# Designing a minibinder for a tRNA sulfurtransferase THUMP domain

A lysine on a target helix stands out at this site, met by the starting binder's backbone and several of its side chains. The target is the THUMP domain of tRNA sulfurtransferase from Pseudomonas fluorescens, and the binder is a helical protein of 80 residues.

Target sequence: KEMGERLTCMPGIAHFLQIDEYPLGDFDDITEKCKQHYGDALAGKIFSVRCKRAGKHAFSSMDVEKYVGSKLRRECGAAGIDLKQPEIEVRIEVRDKRLFVIHSQ

Starting binder: MSLEEKQQLFYDFFYPTPVTASVEEYLRQLDLYEKEVRAKGFSEKALSQFPLVREEYRKKASGEQPDDEVFENWRDSLFQ

All structures and outcomes here are computed, not measured in the lab. Each candidate alters the working design, initially the starting binder. Residues belong to the binder unless marked as the target's.

## Q to N at position 7, F to W at 14, P to G at 16, P to A at 66

Q7 and P16 graze the target, while the backbones of F14 and P66 hydrogen-bond to target K66 and R53, respectively. If we introduce these changes, does predicted binding go down?

Yes, it drops. No reliable pose emerges, leaving the cause unclear.

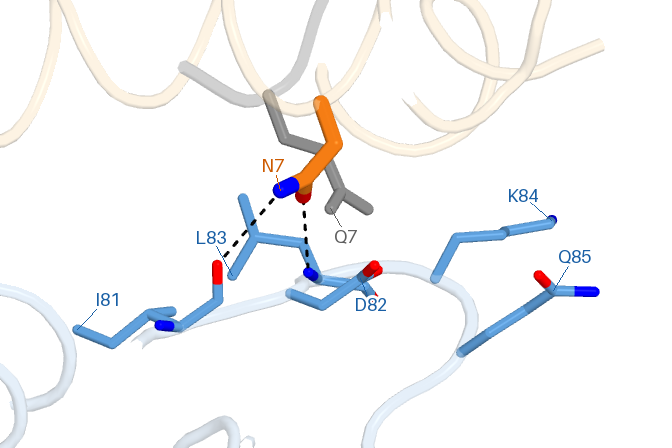
Q to N at position 7 is shown with target I81 through Q85 (old side chain gray, new orange, target blue). Here and below, any dashes link polar atoms that lie close in one sampled model; a bond that most other predictions lack is treated as absent in the text.

## Q to N at position 7, P to N at 66, R to I at 75

Q7 brushes the target, P66 rests on target S60, and R75 forms a salt bridge with target E65. Is this a better or a worse binder?

A far worse one, by prediction, with no dependable pose. Losing the charge pair or proline's rigidity may contribute.

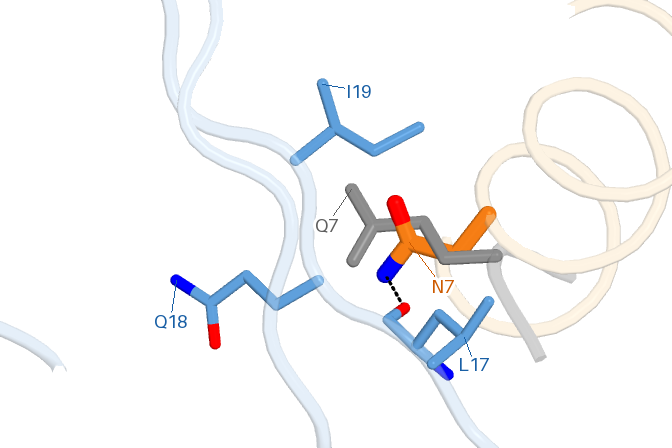
Q to N at position 7 appears with target L17, Q18 and I19.

## K to E at position 45, Q to K at 49, Y to L at 57, Q to E at 65

Only Q65, in a loop, has steady contacts, with target K56 and H57. Do these changes weaken the modelled interaction?

Probably, yes. E65 gains a salt bridge to target R53, but V19 leaves target F27 and Y67, and that lost packing may outweigh the gain.

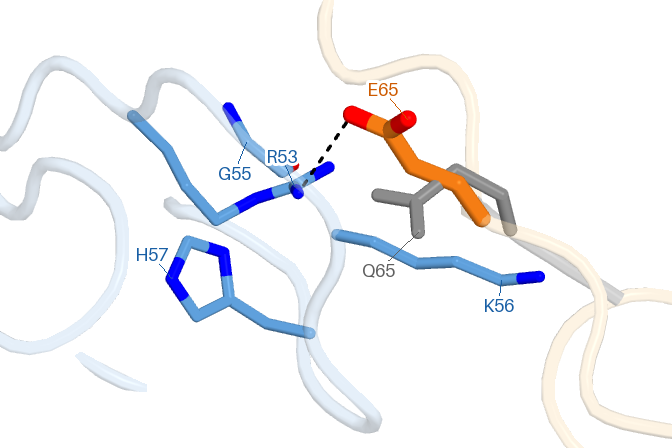
Q to E at position 65 appears with target R53, K56 and H57.

## F to W at position 14, F to H at 71

F14 lies against target K66, and F71, in helix 4, against target S60 and M62. How would binding shift?

It is predicted to weaken, and the pose becomes uncertain. Polar histidine may suit the methionine poorly, or tryptophan may be too bulky.

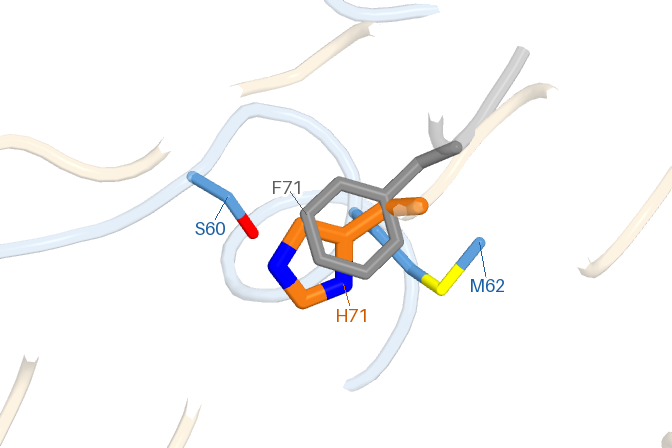
F to H at position 71 appears with target S60 and M62.

## L to I at position 3, P to W at 18, D to Y at 68, R to F at 75

L3 touches target K84, P18 skims target K66, and D68 and R75 pair with target R53 and E65. Are these changes harmful or helpful?

Very harmful, the prediction suggests. No convincing pose remains, plausibly because uncharged rings cannot replace either salt bridge.

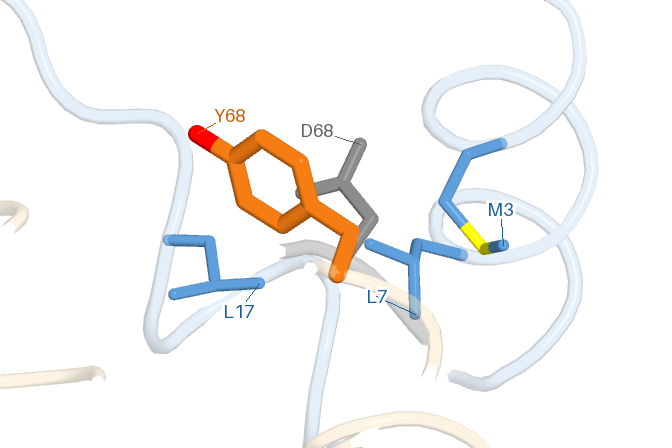
D to Y at position 68 appears with target M3, L7 and L17.

## T to V at position 17, L to V at 30, Q to S at 65

T17's backbone bonds to target K66, L30 has no steady contact, and Q65 meets target K56 and H57. Does predicted binding go down?

No, it goes up, and this becomes the working design. V17 and S65 keep those contacts, S65 adds a hydrogen bond to target R53, Y26 adds one to target K66, and V19 reaches target D63. Compact serine may fit this loop better, though its effect is not isolated.

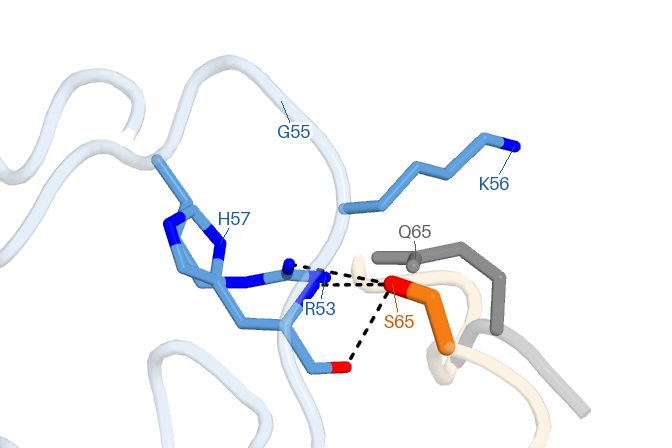
Q to S at position 65 appears with target R53, K56 and H57.

## Y to F at position 15, K to A at 35

Y15, in helix 1, leans on target K66 and I81; K35 has no steady contact. Is the predicted binder better or worse?

Neither; it stays comparable, and the changes are not kept. F15 meets target S70 instead. A new salt bridge from D76 to target K84 may offset Y26's lost hydrogen bond.

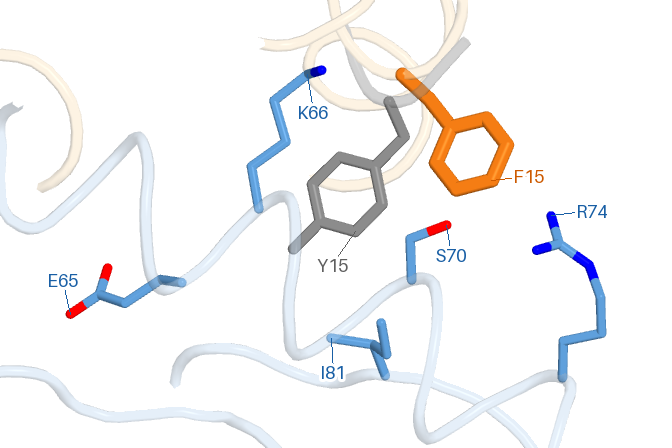
Y to F at position 15 appears with target K66, S70 and I81.

## V to I at position 17, Q to K at 49, S to Q at 65, P to M at 66

V17 bonds to target K66, and S65 and P66 to target R53, while Q49 lacks a steady partner. Does the modelled interaction weaken?

Yes, greatly, leaving no trustworthy pose. The starting binder accommodates Q65, so losing the loop-stiffening proline seems a likelier cause.

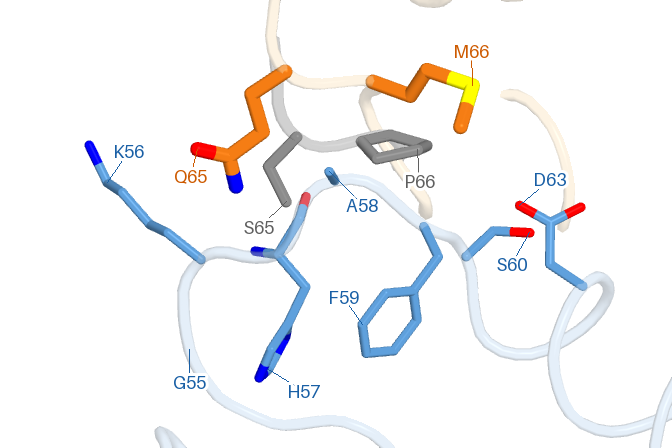
P to M at position 66 and S to Q at 65 appear with target G55 through S60.

## F to V at position 10, P to Y at 66

F10 covers target M62, and P66 nestles against target F59 and S60. How would binding shift?

It is expected to weaken sharply, with no settled pose. Valine has less reach, and tyrosine may disturb the loop's fit.

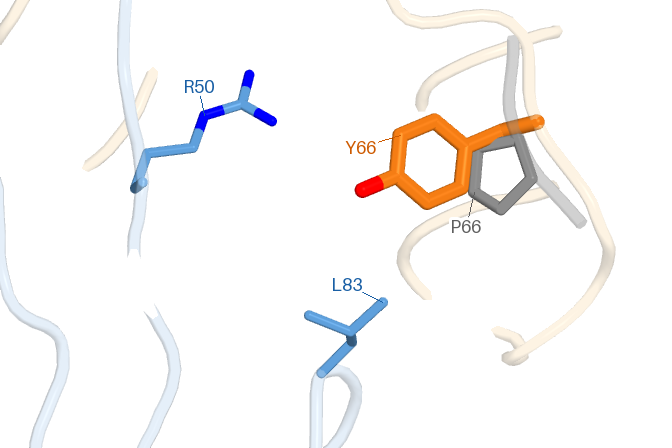
P to Y at position 66 appears with target R50 and L83.

## Q to Y at position 7, V to W at 17, D to Q at 68

Q7 now hydrogen-bonds to target D82 and L83, V17 to target K66, and D68 to target S61. Are these changes harmful or helpful?

Very harmful, as computed, and the pose is unresolved. Glutamine lacks the charge that pairs with target R53, and the large rings may crowd the interface.

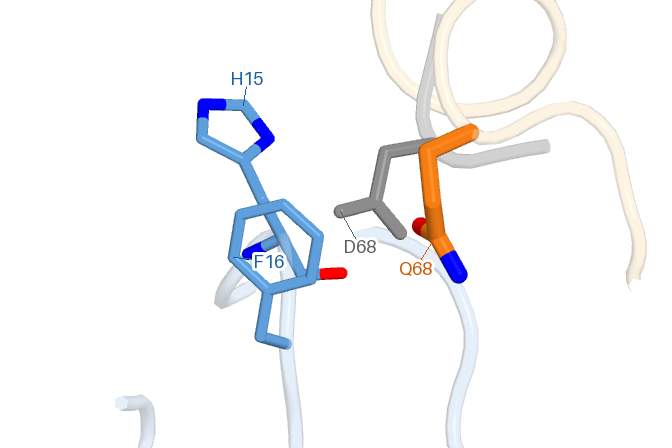
D to Q at position 68 appears with target H15 and F16.

## Q to S at position 7, F to W at 14, V to T at 17, S to G at 65

Q7 bonds to target D82, F14 and V17 to target K66, and S65 to target R53. Does predicted binding go down?

Yes, steeply, without a reliable pose. Serine may be too short at position 7, and glycine may loosen the loop.

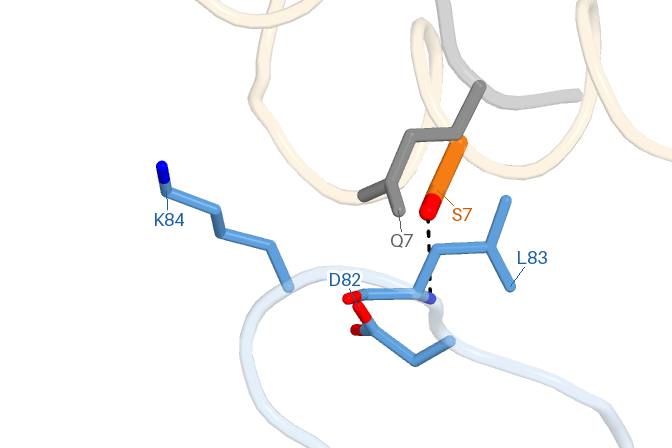
Q to S at position 7 appears with target D82, L83 and K84.

## Q to R at position 7, Y to Q at 15, V to Y at 17 and 19

Q7 meets target D82, Y15 and V17 meet target K66, and V19 touches target F27, D63 and Y67. Is this binder better or worse?

Worse, by prediction. R7 pairs with target D82, Q15 bonds to target R74, and Y19 contacts target D26, F27 and F59. However, the pose shifts and backbone bonds to target K66 disappear, perhaps because the tyrosines need more room.

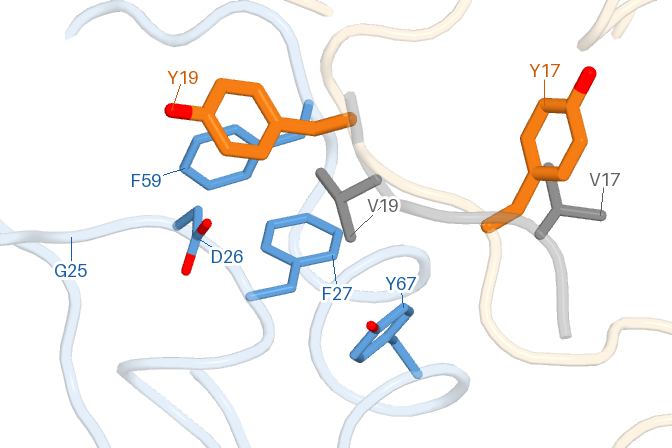
V to Y at positions 17 and 19 appears with target D26, F27, F59 and Y67.

## L to R at position 3, Q to H at 7, Y to L at 57

L3 touches target K84, Q7 bonds to target D82 and L83, and Y57 grazes target M62. Does the modelled interaction weaken?

Yes, it does. R3 loses steady contact and H7 merely rests on target K84. New salt bridges elsewhere apparently cannot repay the lost hydrogen bonds and reduced packing around target M62.

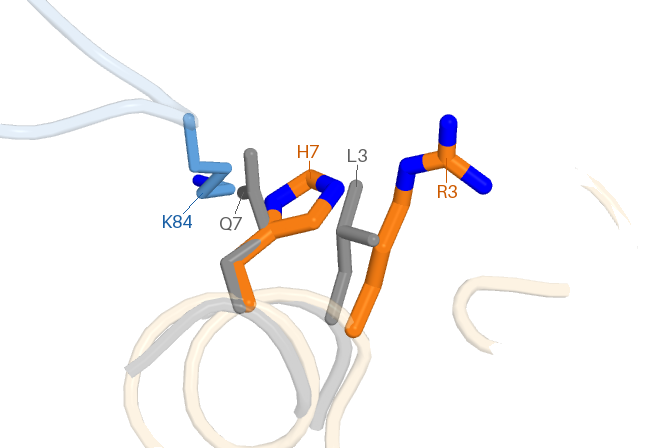
Q to H at position 7 and L to R at 3 appear with target K84.

## E to A at position 4, A to E at 39, S to A at 62 and 77

E4 sits near target D82, another negative charge; the others have no steady contacts. How would binding shift?

It is predicted to strengthen slightly, and this becomes the working design. None of the new residues steadily touches the target, but D76 pairs with target K84 while F10 leaves target M62. Relief of charge repulsion is a plausible reason.

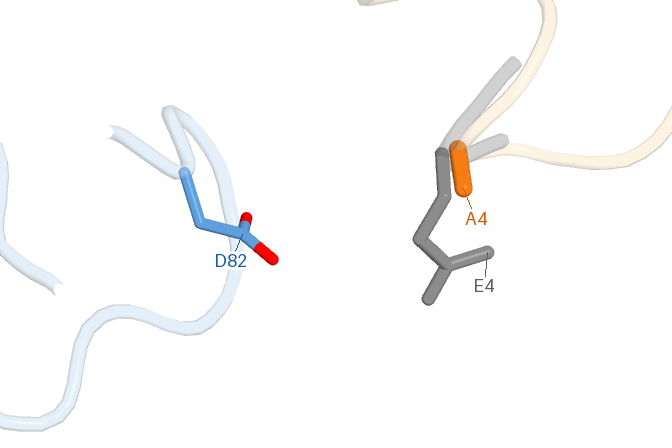
E to A at position 4 appears with target D82.

## F to W at position 14, V to T at 17, A to G at 61, P to A at 66

F14 and V17 bond to target K66 and P66 to target R53; A61 has no steady contact. Are these changes harmful or helpful?

Very harmful, in the prediction, with no clear pose. Tryptophan's bulk and the missing proline are again suspects.

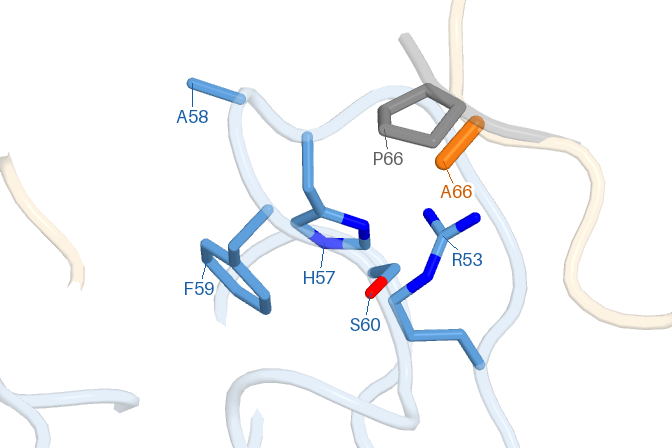
P to A at position 66 appears with target R53, F59 and S60.

## Y to L at position 11, F to Q at 14

In helix 1, Y11 rests on target I81, and F14's backbone bonds to target K66. Does predicted binding go down?

No, it rises greatly, and both changes are kept. L11 contacts target I81 and L83, F10 regains target L83, and Q14 preserves the backbone bond. Leucine may fit this nonpolar patch better, though shedding the ring at 14 could also help.

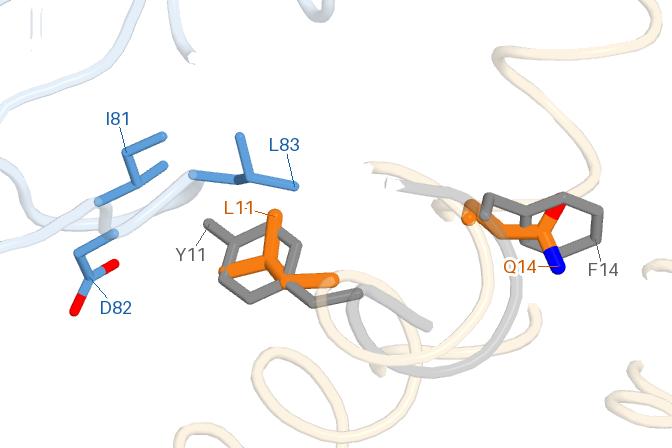
Y to L at position 11 and F to Q at 14 appear with target I81, D82 and L83.

## What this target wants

That candidate is the best overall, with far better predicted binding than the start.

Final binder: MSLAEKQQLFLDFQYPVPVTASVEEYLRQVDLYEKEVREKGFSEKALSQFPLVREEYRKKAAGESPDDEVFENWRDALFQ

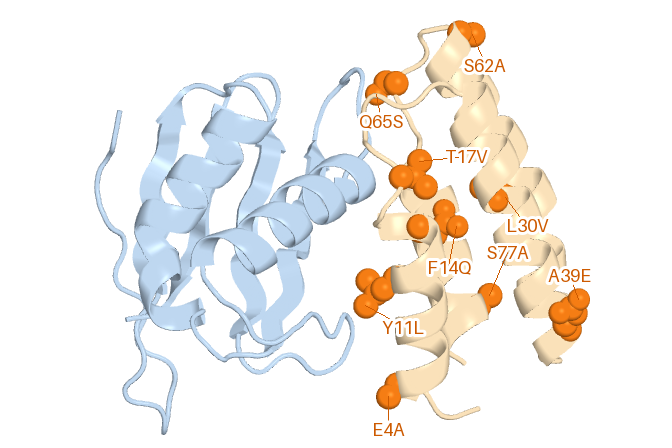
The final complex shows the target in pale blue, the binder in pale orange and changed side chains as orange spheres.

The predictions favor nonpolar side chains on nonpolar patches: F10 and L11 around target I81 and L83, V19 against target F27 and Y67, and F71 on target M62. They favor hydrogen bonds from Q7 and compact S65, and from the backbone at 14 and 17 to target K66. Rigid P66 stays, as do K60, D68 and R75, whose charges complement target D63, R53 and E65.

They disfavor replacing Q7, P66, D68 or R75, placing tryptophan at 14 or large rings at 17, and possibly a negative charge at 4. Every candidate combines changes, so these preferences for single positions remain inferences.